# Substitutions in a minibinder against a Weeksellaceae four-helix bundle

The target was a four-helix bundle protein from Weeksellaceae, possibly one domain of a longer chain.

Target sequence: MNKIKINLDKSNLNAIVYILMNFEIPVEASNFAFKALLSICEDVCIKLEKKAITERKNTKNFNISLKYFEAFALENVLRLFLDQNNEEHYILNSARLVANQINAKL

Starting binder, 76 residues: SEERERTRAFIQAMAEATKGMSPEELKQAAKEHGVDLDKLLAEGGLKAFKKLAKSVSDEAFLIVFQYLTKLSQLSN

Folding the sequences together gives this model.
Amino acid sequence: MNKIKINLDKSNLNAIVYILMNFEIPVEASNFAFKALLSICEDVCIKLEKKAITERKNTKNFNISLKYFEAFALENVLRLFLDQNNEEHYILNSARLVANQINAKL
Amino acid sequence: SEERERTRAFIQAMAEATKGMSPEELKQAAKEHGVDLDKLLAEGGLKAFKKLAKSVSDEAFLIVFQYLTKLSQLSN
């Protein structure tokens, strides 16, 4: 099973956690396949929250290692979030950063 | 690093190949990887899928997910 490493700082990580905790499925995407990805992302969110606690005093970038299926699910959810939101915010920039890193490594 | 690149290339080829497969072909491919998709859908909701995702190869995961995607498209 392949591992995907993403590199980010604690602010980026907190933004991703925020997205995952607050994401709402649009009606047109409410199908079993996408719900399955969101179910995986619930576990990913727990992993990220634990990492955020571990890195709470770290002012530098760090790596998070994701299994292939975790990275796959996270990128898809972040892409759907980005499709629904076109504002220029740090949160959107963090989503783009992470999704782009995953895409380059899948 | 070279071994990692060969593995990534193989997975990418699998992802592309599965896009062109029929639901029947995907079900057979999943069975060849030890996954009974009829049983998964009959017994499992999202919990069963998540448990499966943690235990199967990357190839099997792609096959299963592509099957779910095609079923979702047919039902909508």
């Amino acid at each position: 099973m392949n591992k995907i490493k993403i590199n980010l700082d604690k602010s980026n990580l907190n933004a991703i956690v925020y997205i995952l905790m607050n994401f709402e499925i649009p009606v047109e995407a409410s199908n079993f396949a996408f719900k399955a990805l969101l179910s995986i992302c619930e576990d990913v969110c727990i992993k990220l929250e634990k990492k955020a606690i571990t890195e709470r005093k770290n002012t530098k970038n760090f790596n998070i290692s994701l299994k292939y299926f975790e990275a796959f699910a996270l990128e898809n959810v972040l892409r759907l979030f980005l499709d629904q939101n076109n504002e220029e915010h740090y949160i959107l920039n963090s989503a783009r950063l992470v999704a782009n890193q995953i895409n380059a490594k899948l | 690093s070279e071994e990692r690149e060969r593995t990534r290339a193989f997975i990418q080829a699998m992802a592309e190949a599965t896009k062109g497969m029929s639901p029947e072909e995907l079900k057979q491919a999943a069975k060849e990887h030890g996954v009974d998709l009829d049983k998964l859908l009959a017994e499992g909701g999202l919990k069963a899928f998540k448990k499966l995702a943690k235990s199967v190869s990357d190839e099997a995961f792609l096959i299963v997910f592509q099957y779910l995607t095609k079923l979702s498209q047919l039902s909508n």

The target's site comprised a helical stretch from Phe32 to Asp43, the aromatic residues Tyr68, Phe69 and Phe72, and both chain ends. Every structure, gain, loss and tie described here was computed rather than measured. Each variant was built on and compared with the template, the best design up to that point. All substitutions were in the binder.

## p.Phe61Tyr and p.Leu62Gln

Phe61 lay against target Ile40, Tyr68, Phe69 and Phe72, and Leu62 against Tyr68 and Phe72. Carrying these substitutions, the binder was predicted to attach less firmly. Tyr61 kept the same neighbours, while Gln62 hydrogen-bonded to Tyr68 but left Phe72. Polar groups probably suited this hydrophobic patch poorly.

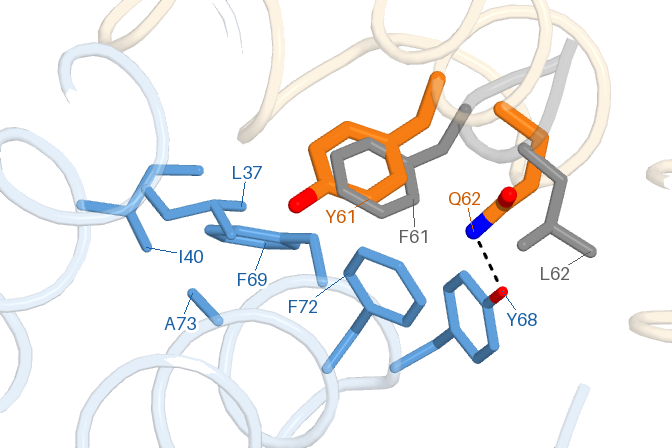
Binder substitutions p.Phe61Tyr and p.Leu62Gln near target Ile40, Tyr68, Phe69 and Phe72, with old side chains gray, new ones orange and target residues blue. Throughout, dashed lines are the polar contacts of just the one model drawn; a bond that most other predictions lack is treated as absent in the text.

## p.Arg4Glu, p.Leu62Glu and p.Phe65Tyr

Arg4 had no steady contact, Leu62 touched target Tyr68 and Phe72, and Phe65 touched Ala33, Leu37 and Phe72. This form was predicted to grip much less tightly. No reliable pose emerged; burying a charge and a hydroxyl may have been costly.

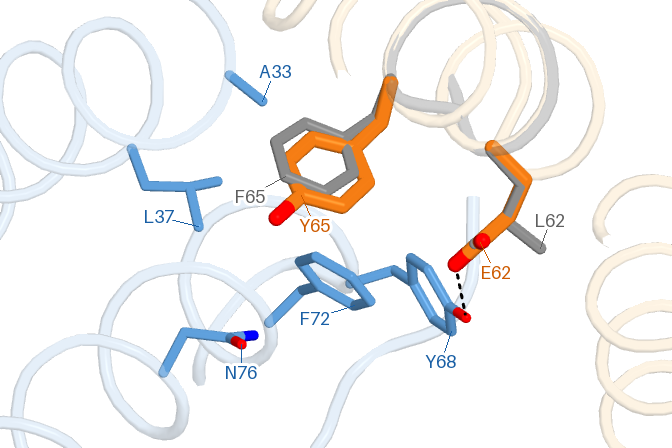
p.Phe65Tyr and p.Leu62Glu near target Ala33, Leu37, Tyr68 and Phe72.

## p.Ile11Asn and p.Thr69Val

Ile11 rested on target Tyr68, and binder Thr69 grazed target Ala33. Computed affinity turned out higher, and this variant became the template. Asn11 stayed on Tyr68, Val69 settled against Ala33, and binder Arg8 gained a hydrogen bond to the target's Ala104 backbone. Replacing a hydroxyl with a methyl may have suited the nonpolar alanine, though neither substitution was tried alone.

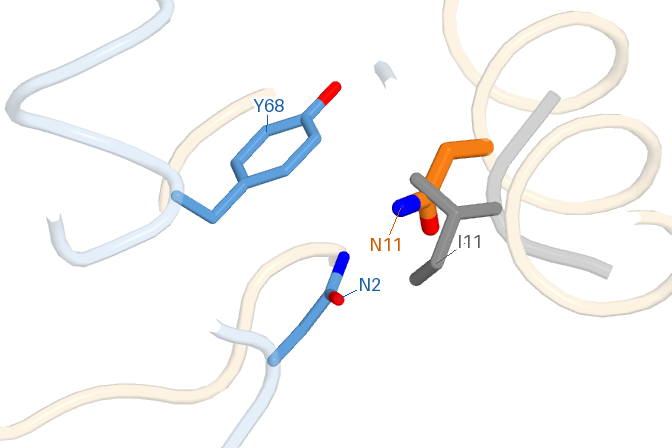
p.Ile11Asn beside target Asn2 and Tyr68.

## p.Leu46Val, p.Asp58Thr and p.Ser72Ile

Leu46 touched target Lys35 and Ala36. Asp58 hydrogen-bonded to target Asn2, and Ser72 to the backbone of target Ser30, Phe32 and Ala33. With these substitutions, attachment was predicted to be less firm. Val46 added target Phe32, but Thr58 and Ile72 made only packing contacts. The missing hydrogen bonds plausibly outweighed the added packing.

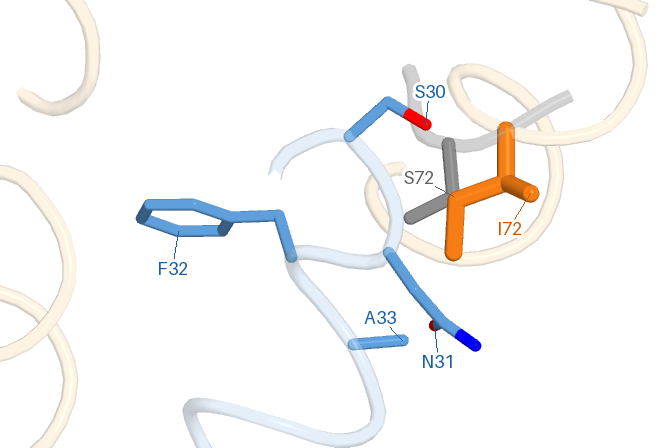
p.Ser72Ile beside target Ser30, Asn31, Phe32 and Ala33.

## p.Asn11Tyr, p.Leu46Tyr and p.Phe61Tyr

Asn11 touched target Tyr68, Leu46 touched Lys35 and Ala36, and Phe61 sat among Ile40 and the aromatics. The tyrosine form was expected to grip far less tightly. It could not be placed with confidence, leaving crowding or a buried hydroxyl as conjectures.

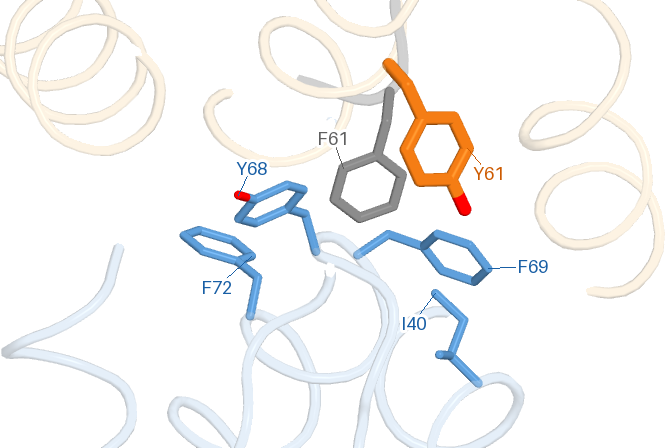
p.Phe61Tyr among target Ile40, Tyr68, Phe69 and Phe72.

## p.Phe49His and p.Leu68Ile

Phe49 covered target Ala36 and Ile40, and binder Leu68 met target Ala33. Predicted affinity came out much lower. The pose was uncertain, but histidine may have been too polar for that surface, or branched isoleucine awkward in the binder's helix.

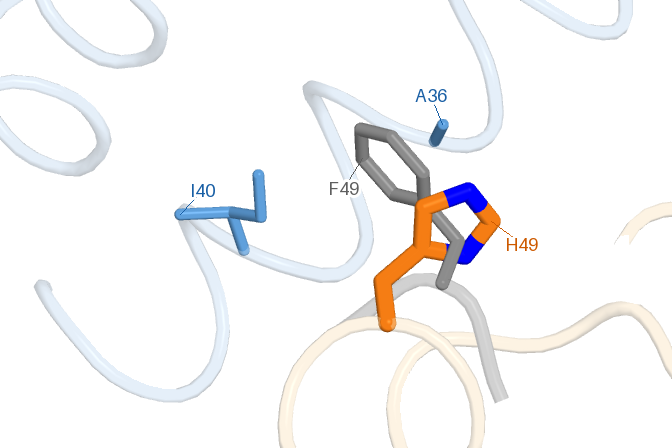
p.Phe49His near target Ala36 and Ile40, with the variant laid onto the template's pose.

## p.Ala53Leu, p.Phe65Lys and p.Leu68Tyr

Ala53 touched target Phe69, Phe65 touched Ala33, Leu37 and Phe72, and Leu68 touched Ala33. Carrying these substitutions, the binder was modelled as attaching far less firmly. No dependable arrangement was found. Lysine among hydrophobic residues was one suspect, and added bulk at the other positions another.

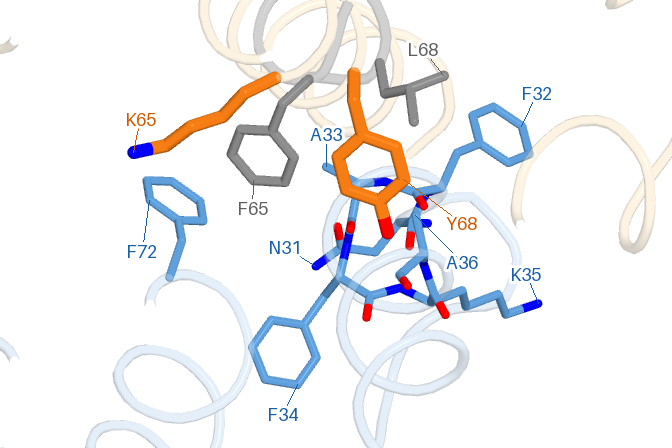
p.Leu68Tyr and p.Phe65Lys near target Phe32, Ala33 and Phe72, with the variant overlaid on the template's pose.

## p.Thr7Glu, p.Ala15Arg and p.Ala29Leu

Thr7 leaned on target Asn2, while Ala15 and Ala29 had no lasting contact. This form was predicted to grip more tightly and became the template. Arg15 hydrogen-bonded to target Tyr68 and lay against Phe72, Glu7 only brushed Asn2, and Leu29 stayed clear. Arginine's reach offered a plausible explanation, although its contribution was not isolated.

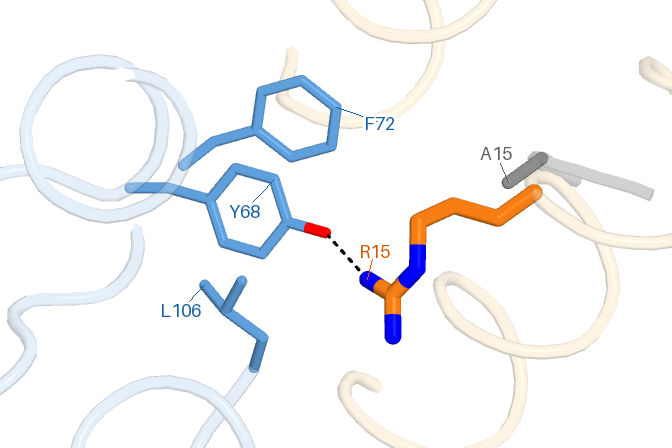
p.Ala15Arg near target Tyr68, Phe72 and Leu106.

## p.Glu7Ile, p.Asp58Glu and p.Leu62Pro

Glu7 brushed target Asn2, Asp58 hydrogen-bonded to it, and Leu62 touched target Tyr68 and Phe72. Computed affinity turned out far lower. Ile7 made no steady contact, Glu58 lost the hydrogen bond, and Pro62 lost Phe72. Proline, lacking a backbone amide hydrogen, may also have disrupted the helix.

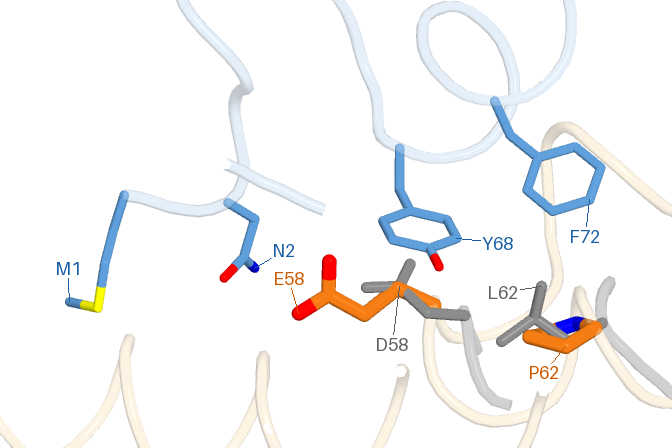
p.Asp58Glu and p.Leu62Pro near target Asn2, Tyr68 and Phe72.

## p.Phe10Ser, p.Lys47Glu and p.Ser75Asn

Of the original residues, only Ser75 steadily touched the target, at Phe32. With these substitutions, the binder was expected to attach more firmly, and the variant became the template. None of the new residues held a steady contact, so the contacts did not explain the gain.

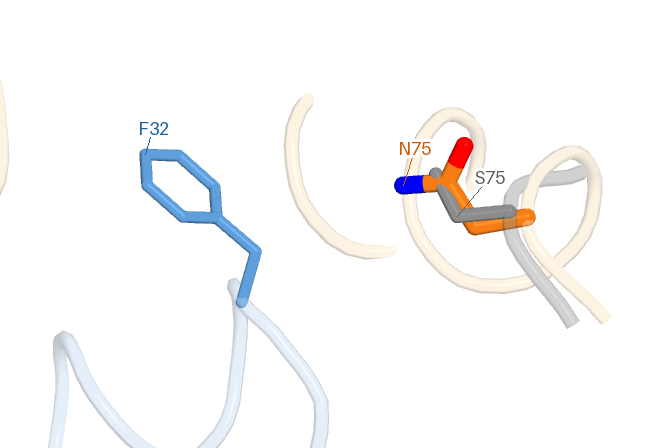
p.Ser75Asn near target Phe32.

## p.Arg8Lys, p.Lys50Pro and p.Leu62Glu

Arg8 lay on target Lys105 and Leu106, and Leu62 on Tyr68 and Phe72. Lys50 hydrogen-bonded to target Ser39 and formed a salt bridge with Asp43. This form's predicted grip was much weaker. Lys8 and Glu62 gained hydrogen bonds to the target's Ala104 backbone and Tyr68 respectively, but left Lys105 and Phe72. Pro50 lost all of lysine's polar links and probably strained its helix.

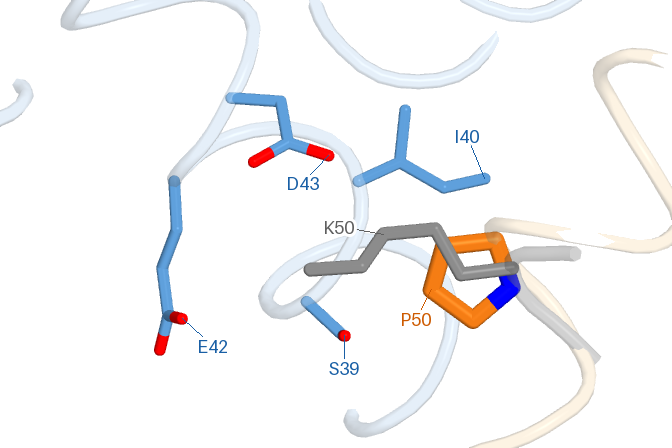
p.Lys50Pro beside target Ser39, Ile40 and Asp43.

## p.Leu46Arg and p.Ser72Val

Leu46 nestled against target Phe32, Lys35, Ala36 and Ser39, while Ser72 hydrogen-bonded to the Phe32 and Ala33 backbone. Modelled affinity turned out far lower. Arg46 traded its packing for a salt bridge with target Glu42, and Val72 retained only contact with Asn31. An exposed ion pair apparently could not repay these losses.

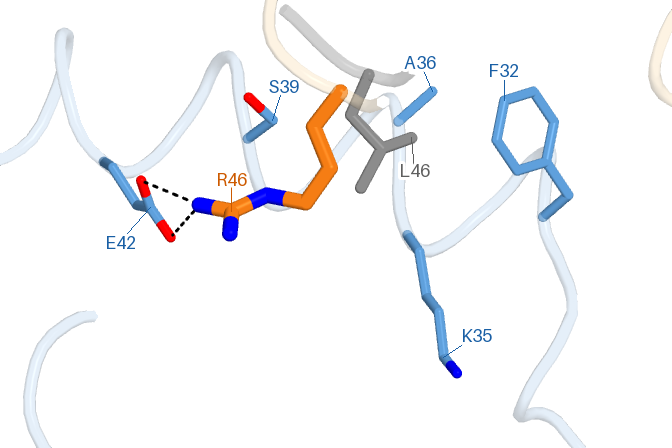
p.Leu46Arg near target Phe32, Lys35, Ala36, Ser39 and Glu42.

## p.Gln12Leu, p.Phe49Pro and p.Lys50Arg

Gln12 hydrogen-bonded to the target's Leu106 backbone, Phe49 covered Ala36 and Ile40, and Lys50 engaged Ser39 and Asp43. Carrying these substitutions, the binder was predicted to attach less firmly. Arg50 preserved those polar links and added a salt bridge to target Glu42. However, Leu12 lost the hydrogen bond and Pro49 lost Ile40, making them the likelier causes.

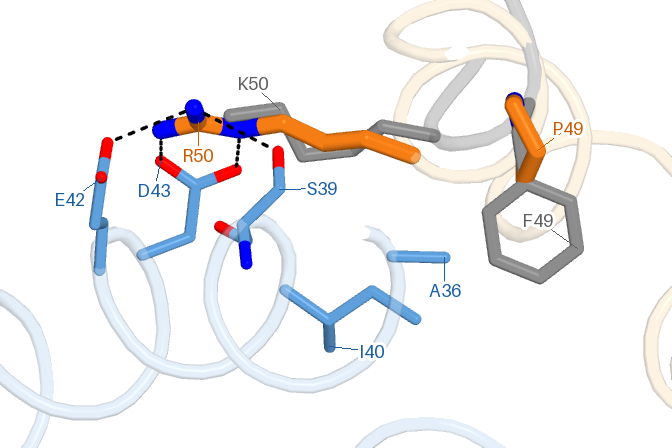
p.Lys50Arg and p.Phe49Pro near target Ala36, Ser39, Ile40, Glu42 and Asp43.

## p.Lys54Met and p.Asp58Phe

Lys54 paired with target Asp43 and lay on Phe69; Asp58 hydrogen-bonded to the Asn2 backbone and touched Tyr68. This form was expected to grip less tightly. Met54 kept only Phe69. Phe58 spread over the target's aromatics and Leu106, while binder Asn11 and Leu62 lost Tyr68. The new packing seemingly did not replace the lost polar links.

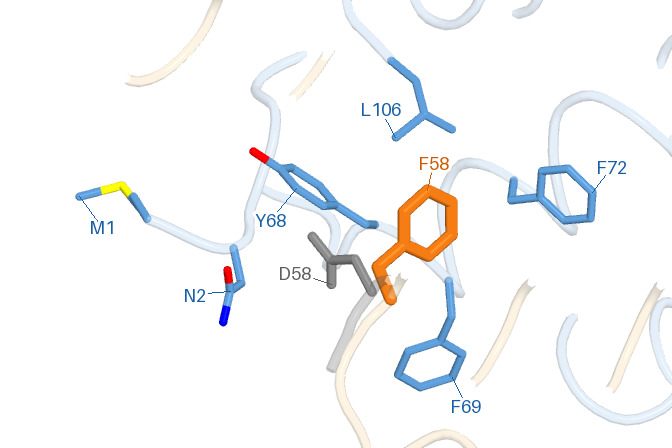
p.Asp58Phe among target Asn2, Tyr68, Phe69, Phe72 and Leu106.

## p.Leu46Ile and p.Phe49Ile

Leu46 touched target Phe32, Lys35, Ala36 and Ser39, and Phe49 touched Ala36 and Ile40. Predicted affinity was essentially unchanged, and the template was kept. Ile46 lost Ser39 and Ile49 lost Ile40, while binder Leu71 gained target Phe32. Preserving hydrophobic character may have been enough here.

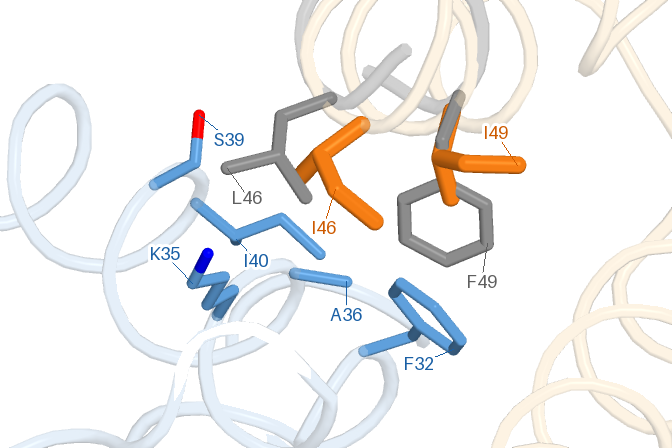
p.Leu46Ile and p.Phe49Ile near target Phe32, Lys35, Ala36, Ser39 and Ile40.

## p.Arg8Tyr and p.Lys54Ile

Arg8 rested on target Lys105 and Leu106, and Lys54 engaged Asp43 and Phe69. With these substitutions, computed attachment was less firm. Tyr8 kept the same partners, whereas Ile54 merely skimmed target Met1, Lys67 and Phe69. Losing the Asp43 salt bridge probably contributed.

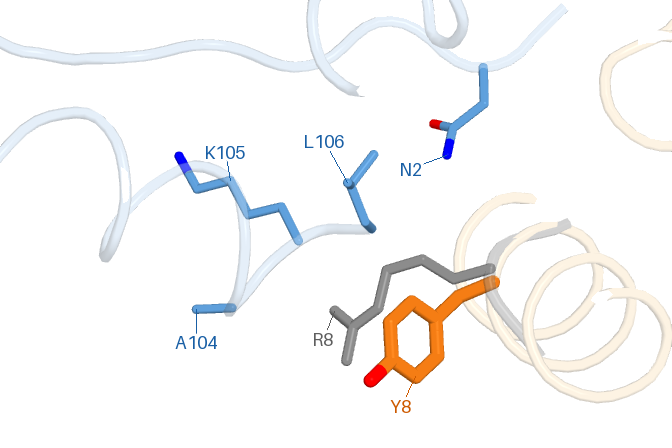
p.Arg8Tyr beside target Ala104, Lys105 and Leu106.

## p.Arg8Ala, p.Lys54Gln and p.Phe61Trp

Arg8 touched target Lys105 and Leu106, Lys54 paired with Asp43, and Phe61 met Ile40, Phe69 and Phe72. This form was modelled as gripping less tightly. Ala8 scarcely reached the target, Gln54 exchanged the salt bridge for a hydrogen bond to Lys67, and Trp61 swapped Ile40 for Leu37. Binder Phe49 also lost target Ile40, suggesting that the larger ring may have disturbed the fit.

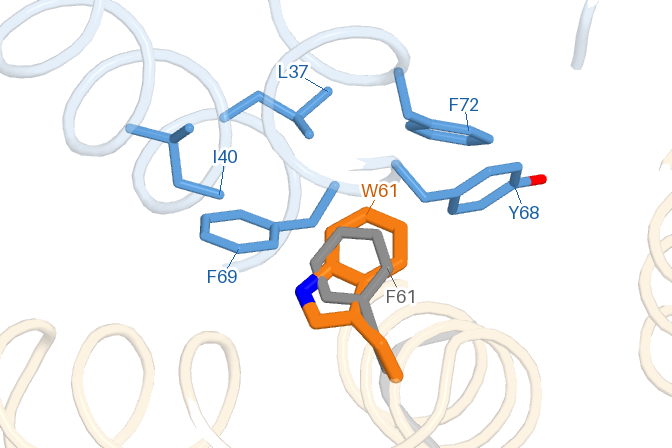
p.Phe61Trp among target Leu37, Ile40, Phe69 and Phe72.

## p.Ala53Leu, p.Lys54Phe and p.Asp58Phe

Ala53 touched target Phe69, Lys54 engaged Asp43 and Phe69, and Asp58 bonded to the Asn2 backbone. Predicted affinity turned out much lower. Leu53 added target Ile40 and Phe58 covered the aromatics, but Phe54 only grazed Lys67. The salt bridge and hydrogen bond were gone, and the added bulk probably crowded the interface.

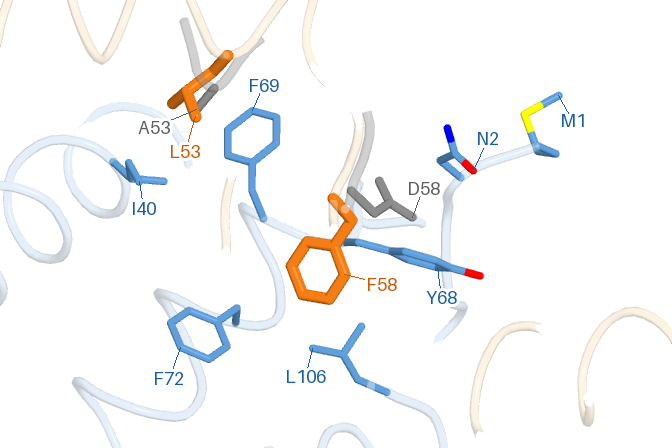
p.Asp58Phe and p.Ala53Leu near target Asn2, Ile40, Tyr68, Phe69 and Phe72.

## The resulting design

The best design carried p.Thr7Glu, p.Phe10Ser, p.Ile11Asn, p.Ala15Arg, p.Ala29Leu, p.Lys47Glu, p.Thr69Val and p.Ser75Asn. It was predicted to bind far more strongly than the starting binder, with a confidently modelled interface.

Final sequence: SEERERERASNQAMREATKGMSPEELKQLAKEHGVDLDKLLAEGGLEAFKKLAKSVSDEAFLIVFQYLVKLSQLNN

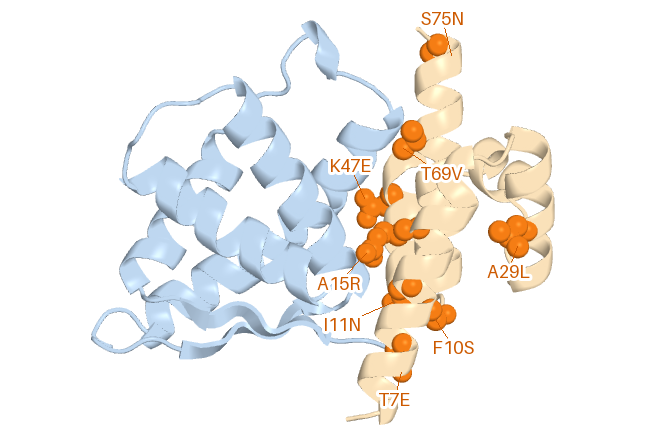
The final complex, with the target pale blue, the binder pale orange and side chains that differ from the start as orange spheres.

## What the target asked of a binder

Because substitutions came in groups, preferences at single positions remained inferences. The predictions favored a hydrophobic core of binder Phe61, Leu62, Phe65 and Leu68 over target Phe32, Ala33, Leu37, Ile40 and the aromatic cluster, with a small alanine at binder position 53. Binder positions 46 and 49 suited leucine and phenylalanine, or isoleucine at both.

Around that core, they favored precise polar partners: binder Lys50 and Lys54 for target Asp43, Asp58 for Asn2, and Ser72 for the backbone at Phe32 and Ala33. Binder Arg8 and Gln12 held the target's C-terminus, and Arg15 reached Tyr68. Gains came from substitutions outside the core, whereas the predictions disfavored polar or charged groups within it, prolines in the contacting helices, and exchanging salt bridges or hydrogen bonds for hydrophobic bulk.